User: The target is a CARD domain-containing protein from Astyanax mexicanus.

Target sequence: MCEPCLRSLRQRRVSLVDKLERHIDSLVDLLVAKNVFTRDDREEILYEKGPRGKVRKVLDILECKGEEAARIFISASSQLKESDSKTIDQAPKQTTGGLTK

Starting minibinder: SSKKAKEKIKEFLEFLKNYAKSKNSKKMKKALKEFIEENEGEDDKLITRVMDEFYPFFLNIEFGDDDKEYSEEKQFKKLDKIIKKVEKELNQ

Predicted starting complex, target first:
Amino acid sequence: MCEPCLRSLRQRRVSLVDKLERHIDSLVDLLVAKNVFTRDDREEILYEKGPRGKVRKVLDILECKGEEAARIFISASSQLKESDSKTIDQAPKQTTGGLTK
Amino acid sequence: SSKKAKEKIKEFLEFLKNYAKSKNSKKMKKALKEFIEENEGEDDKLITRVMDEFYPFFLNIEFGDDDKEYSEEKQFKKLDKIIKKVEKELNQ
């Protein structure tokens, strides 16, 4: 299959926008740090006027970067999604050891 | 593809098989995530092709809609198909 990661991103575009808009600033920073995006790419994304538009721009730029960039994006997005959900569920568990929501 | 790449992939598949057999969705997802993160940016042709089989599956698990195709039974069936496809490729 030619470009299976990019194809999967296209198929999941709406869900990715919905689930990643709250992480978009961190995601862009992480992708620049991983050398997936250049500073010029970051500026182009920041020009977008809202977080959903920024996620869409990220996905559009990835189409031009290739499969390796898409793989790194998938991994980075998963890291950020999982990190965000830990804060609420972990605080009580850390003190009591038995109370988890 | 190198001998080390095949051994790394075989070890990963053994973890996935064990978790699929025991229906341990949480450990299956963790093992998949760890393998993907460990091999991020890898240039080896065999590892890259194997990653291409697992990344769409991983994306679906992490970011899939909870509606029609998310059932754990369907996920393990898809995983088994991917494992068999990769094993066939490893054995030529």

Expert: All structures and binding outcomes here are computational estimates, and none has been measured.

User: Does M51G with L59K leave binding intact?

Expert: No, it is predicted to impair binding severely, so the starting design stays. In the binder's third helix, Leu59 rests against target Ser8, Leu9, Arg12 and Ile74, while Met51 has no steady contact. The mutant has no reliable bound model. Lysine may be unwelcome on a partly greasy patch beside an arginine, and glycine may loosen the helix, but their effects can't be separated.

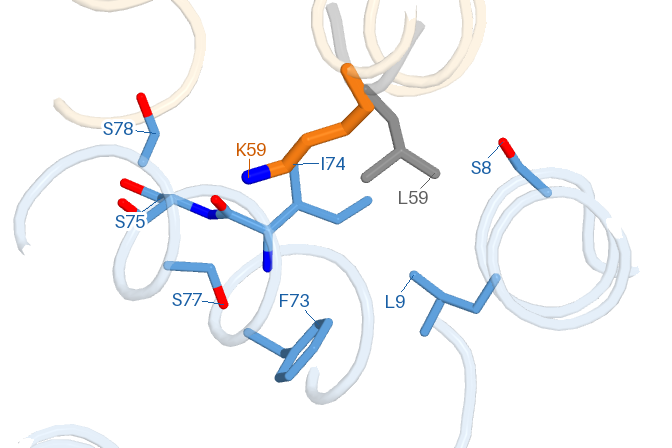
L59K overlaid on the earlier pose, with the old side chain gray, the new one orange and target residues, including Ser8, Leu9 and Ile74, blue. Dashes in these pictures mark polar contacts in a single prediction; the text follows the consensus of the predictions, so the two can differ.

User: Would the E37L, D52N mutant be a stronger or a weaker candidate?

Expert: Stronger, by prediction, and both changes carry forward. Binder Glu37 only grazes target Ser75 and Gln79, whereas leucine packs against Gln79. Binder Asp52 forms a salt bridge with target Arg71 but sits near the target's negative Glu67. Asparagine hydrogen-bonds to Arg71 without that repulsion. Either change could be responsible.

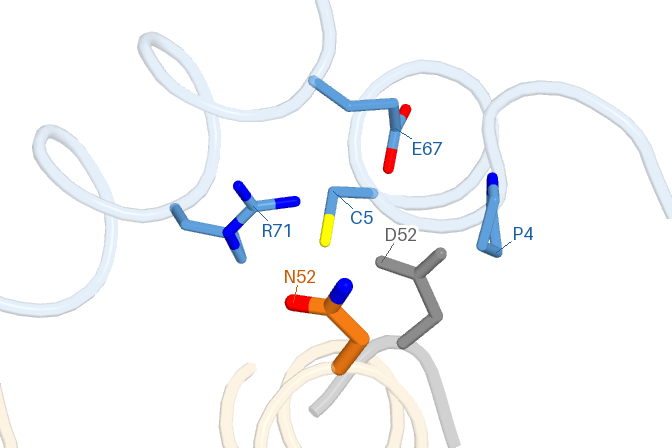
D52N beside target Pro4, Glu67 and Arg71.

User: I'm worried F63T might wreck binding. Should I be?

Expert: Yes, binding is predicted to worsen sharply. From a binder loop, Phe63 lies against target Leu16, Lys19, Leu20, Ser77, Ser78 and Lys81. Threonine is probably too small to fill that space, and no dependable pose emerges.

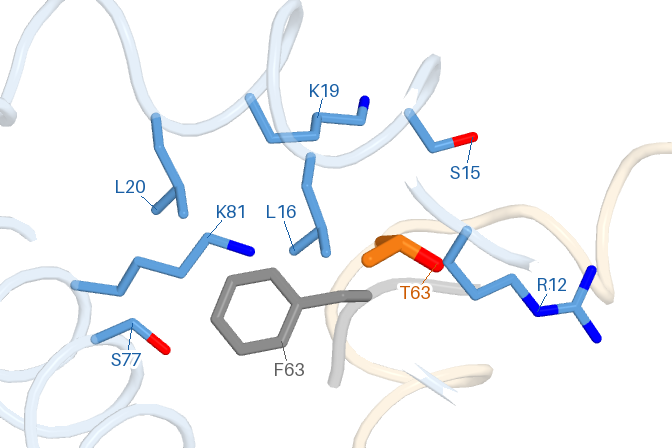
F63T among target Leu16, Lys19 and Leu20.

User: Is F63M with D65S a gain or a loss?

Expert: A predicted loss. Binder Met63 keeps most of the ring's contacts but not target Ser78, and binder Gly64 loses its backbone hydrogen bond to target Lys19. Binder residue 65 only brushes target Ser15 either way. A flexible chain may replace a flat ring poorly, though neither change is isolated.

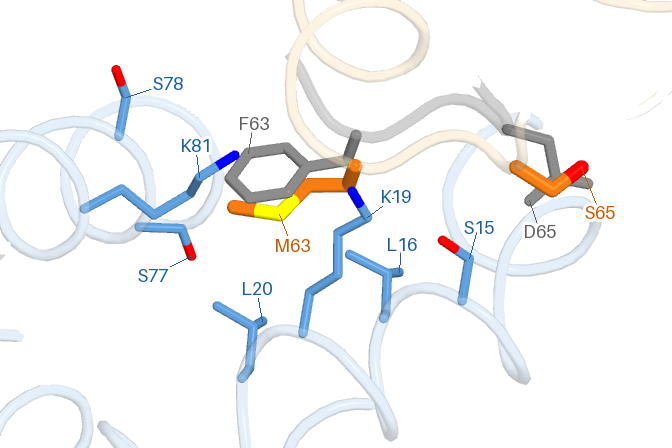
F63M and D65S near target Ser15, Lys19 and Ser78.

User: Would E40L bind less well than the best design so far?

Expert: Yes, far less well, the predictions say. Binder loop residue Glu40 forms a salt bridge with target Lys34. Leucine cannot pair charges, which may be why the mutant finds no convincing placement.

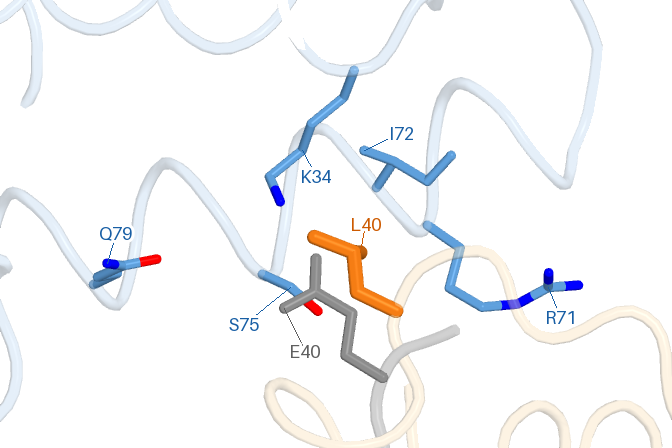
E40L near target Lys34 and Ile72.

User: So if I introduce F63Y, does binding go down?

Expert: Yes, predicted binding drops steeply, with no trustworthy pose. Tyrosine adds only a hydroxyl, so the site around target Leu16 and Leu20 may lack room or a partner for a polar tip.

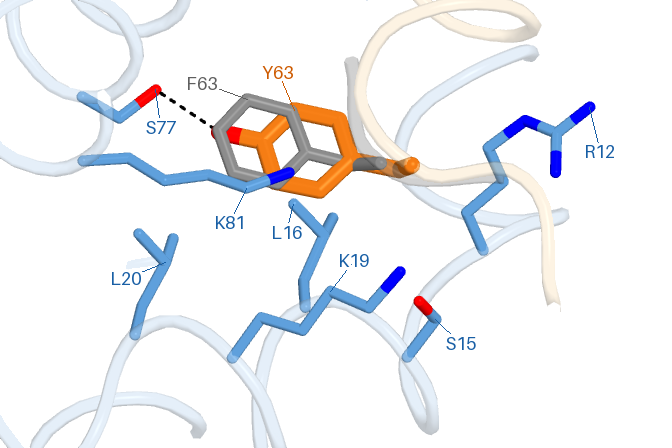
F63Y among target Leu16, Leu20 and Ser77.

User: Does K33N leave binding intact?

Expert: No, it is expected to impair it. Lys33, in the binder's second helix, packs against target Ser78 and Glu82 and pairs with the latter's charge. Asparagine keeps only a hydrogen bond to Ser78, and binder Asn52 loses its bond to target Arg71. A short polar side chain may cover this surface too thinly.

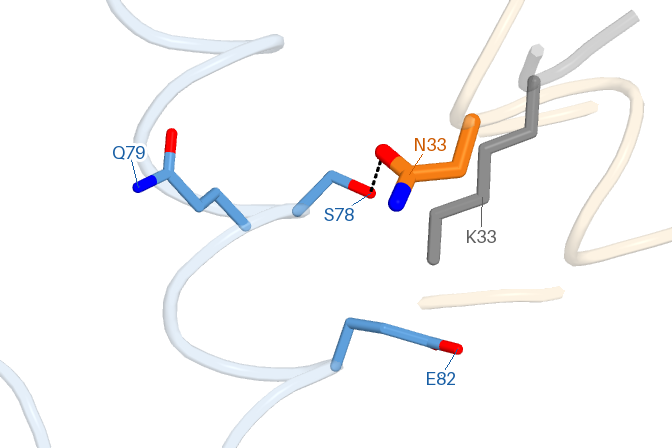
K33N beside target Ser78, Gln79 and Glu82.

User: Would Y55A be a stronger or a weaker candidate?

Expert: Much stronger, as modelled, making it the best design so far. Tyr55, in the binder's third helix, touches target Cys5, Arg71 and Ile74 and hydrogen-bonds to Ser75. Alanine retains only Arg71, but binder Glu40, Met51 and Asn52 now pack against target Ile72, Arg71 and Pro4, respectively. Removing the bulky ring plausibly lets the surfaces settle together.

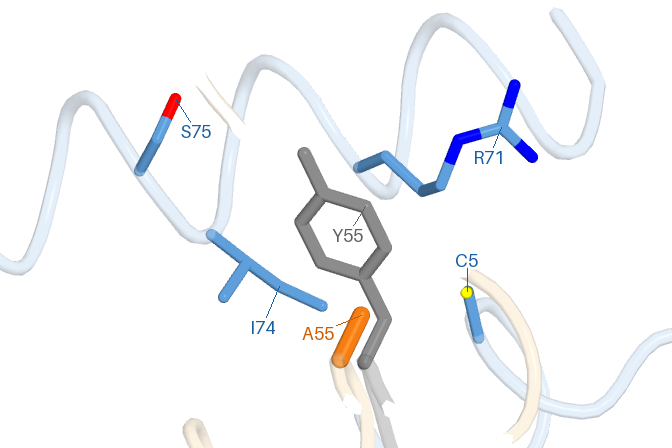
Y55A with target Cys5, Arg71, Ile74 and Ser75.

User: Should I worry that I36V with F63M might wreck binding?

Expert: Yes, predicted binding is far worse. Binder Val36 gains packing against target Ser75, but Met63 loses target Ser77, and binder Leu59 leaves target Arg12. Methionine at 63 appears in another losing pair, which makes it the likelier cause without proving it.

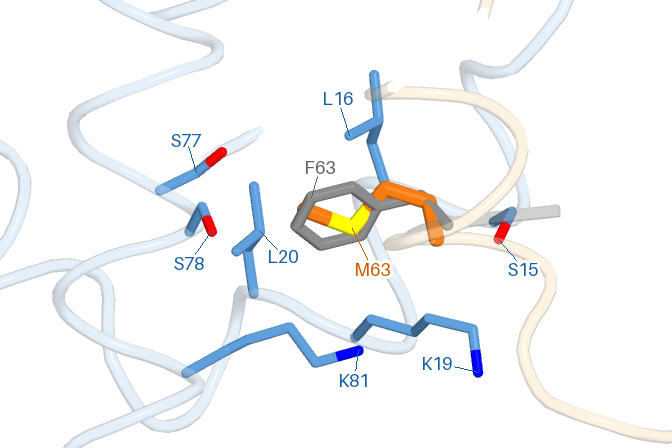
F63M among target Leu16, Leu20 and Ser77.

User: In your view, is P56L a gain or a loss?

Expert: A large computed loss. Either residue at this third-helix position touches target Pro4 and Cys5. With leucine, however, binder Asn52 leaves Pro4, and binder Glu62 loses hydrogen bonds to target Ser78 and Lys81. Compact proline may help seat the helix.

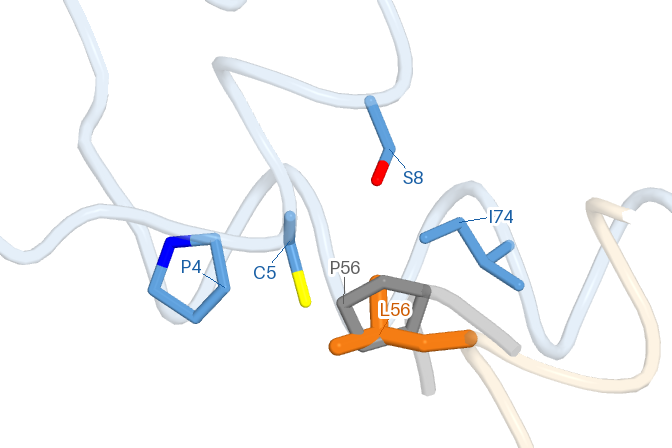
P56L beside target Pro4, Cys5 and Ser8.

User: Would F63S bind less well than the best design so far?

Expert: Yes, it is predicted to bind far less well. No credible complex emerges, presumably because small, polar serine cannot replace the ring against target Leu16 and Leu20.

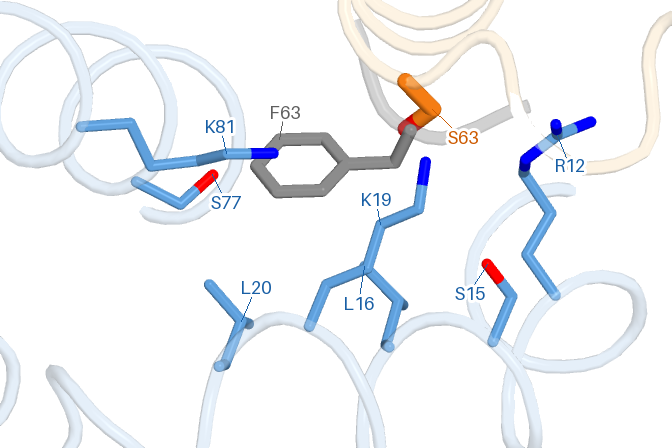
F63S among target Leu16, Lys19 and Leu20.

User: If I introduce L37I, does binding go down?

Expert: No, predicted binding holds steady. Binder Leu37 packs against target Ser75, while isoleucine only skims it, suggesting that this contact's exact shape matters little. Leucine stays.

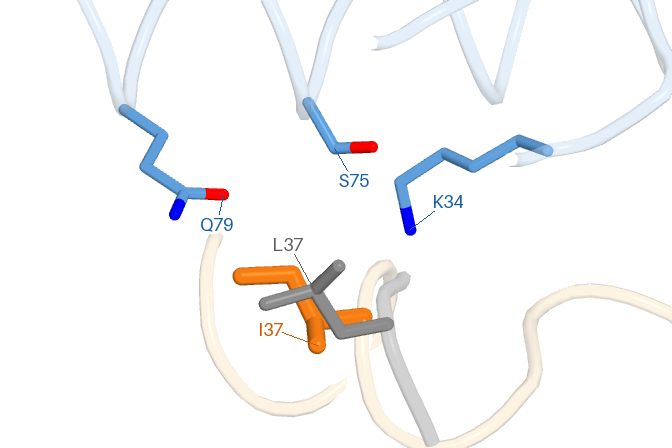
L37I near target Ser75 and Gln79.

User: Does F58L with G64P leave binding intact?

Expert: Yes, it improves predicted binding, and both changes are kept. Binder Leu58 covers target Ile74 and Ser78 as phenylalanine does. In the binder loop, Gly64 hardly reaches the target, whereas Pro64 makes a backbone hydrogen bond to target Ser15. Binder Asn60 gains packing against target Arg12, though binder Glu62 loses its bond to Ser78. Proline may steady the loop, but neither change earns the credit alone.

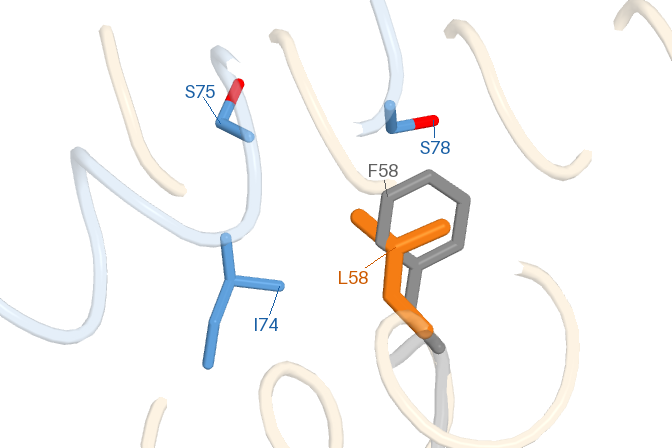
F58L beside target Ile74, Ser75 and Ser78.

User: Would K33T with L58H be a stronger or a weaker candidate?

Expert: Weaker, the predictions suggest. Binder Thr33 trades target Ser78 and the Glu82 salt bridge for contact with Ser75. Binder His58 stays against target Ile74 and hydrogen-bonds to Ser78. Threonine's short reach or histidine's polarity beside Ile74 could explain the loss.

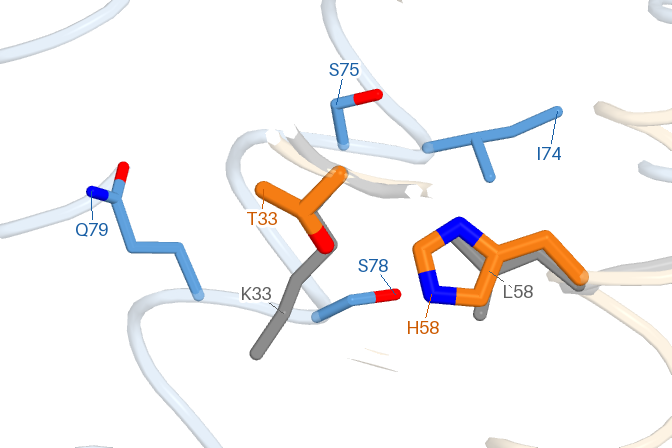
K33T and L58H near target Ile74, Ser75 and Ser78, with the old binder overlaid on the new pose.

User: I'm worried P64L might wreck binding. Should I be?

Expert: Yes, binding is expected to worsen. Binder Leu64 reaches target Arg12 but gives up the backbone bond to target Ser15, while binder Asp65 switches its salt bridge from Arg12 to target Lys19. That fits the idea that proline holds a useful loop shape.

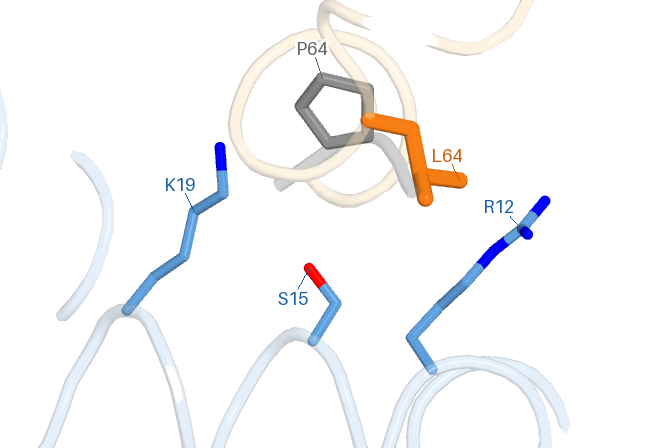
P64L with target Arg12, Ser15 and Lys19.

User: Is K33L a gain or a loss?

Expert: A predicted gain, and it carries forward. Binder Leu33 gives up target Ser78 and the Glu82 salt bridge to lie against Ser75 and Gln79. Binder Ala55 also reaches target Ile74, and binder Glu62 regains its bond to Ser78. Since asparagine fares worse here, nonpolar packing seems able to more than replace the charge pair.

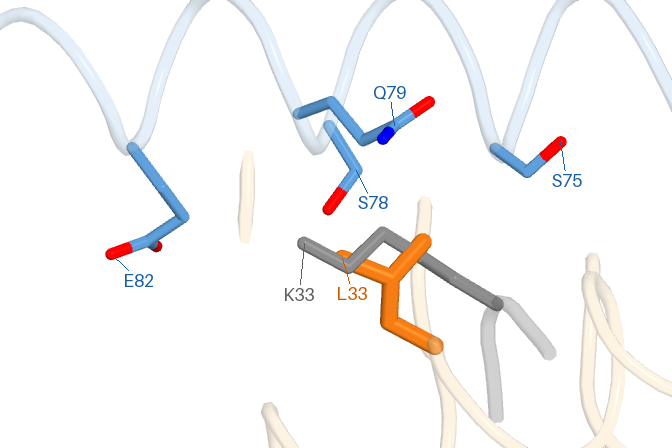
K33L beside target Ser75, Gln79 and Glu82.

User: Would I9V with E62M bind less well than the best design so far?

Expert: No, about as well in the predictions, and neither change is kept. Binder position 9 has no steady target contact either way. Binder Met62 preserves packing against target Ser78, Lys81 and Glu82. It loses glutamate's Ser78 hydrogen bond and Lys81 salt bridge but also its repulsion from Glu82, so the effects may cancel.

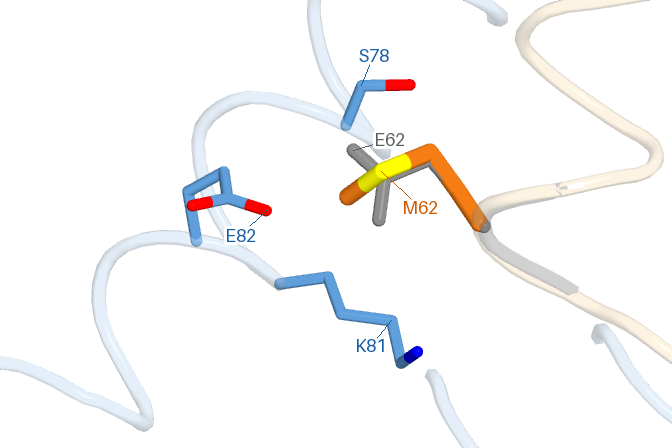
E62M with target Ser78, Lys81 and Glu82.

User: So if I introduce T48K and F63I, does binding go down?

Expert: Yes, computed binding drops. Binder residue 48 stays at the fringe, near target Arg71. Binder Ile63 keeps target Leu16, Lys19 and Leu20 but loses Ser77, Lys81 and the backbone bond to Ser15. That points to isoleucine's branched shape, although T48K may contribute.

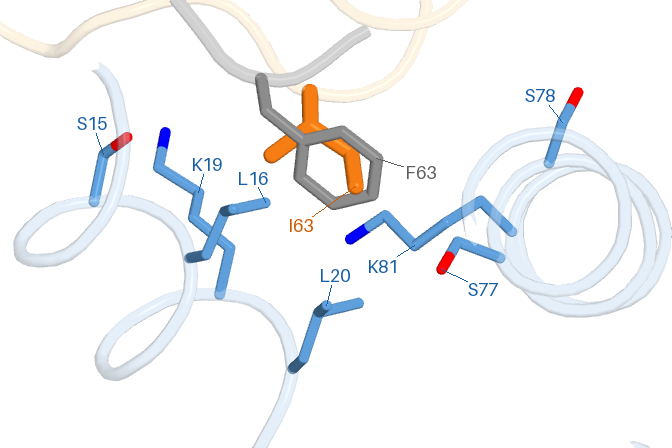
F63I among target Ser15, Leu16, Leu20 and Lys81.

User: Which design comes out best overall?

Expert: The one carrying K33L, E37L, D52N, Y55A, F58L and G64P. It is predicted to bind far better than the start, with a confidently modelled interface.

Final sequence: SSKKAKEKIKEFLEFLKNYAKSKNSKKMKKALLEFILENEGEDDKLITRVMNEFAPFLLNIEFPDDDKEYSEEKQFKKLDKIIKKVEKELNQ

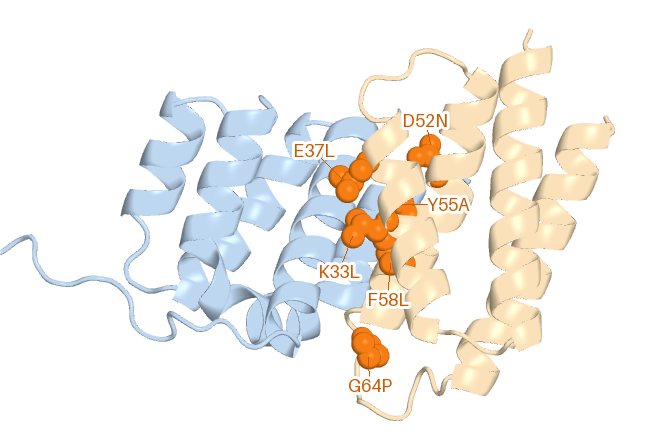
The whole final complex, with the target pale blue, the binder pale orange and side chains that differ from the start as orange spheres.

User: What does this target want from a binder?

Expert: The predictions most clearly favor phenylalanine at binder position 63, against target Leu16, Lys19 and Leu20. Every mutant replacing it fares worse, even with tyrosine. They also favor binder Glu40 opposite target Lys34, Pro56 against target Pro4 and Cys5, a small residue at 55, and leucine at 33 over target Ser75 and Gln79.

With less certainty, because the changes come in pairs, they favor binder Leu59 against target Leu9 and Ile74, neutral Asn52 beside target Arg71, leucine at 58 and proline at 64. Binder position 37 accepts leucine or isoleucine, and 62 appears to accept glutamate or methionine.

They argue against losing the binder's charge at 40, putting bulky side chains at 55 or 56, and using short polar ones at 33 or 63.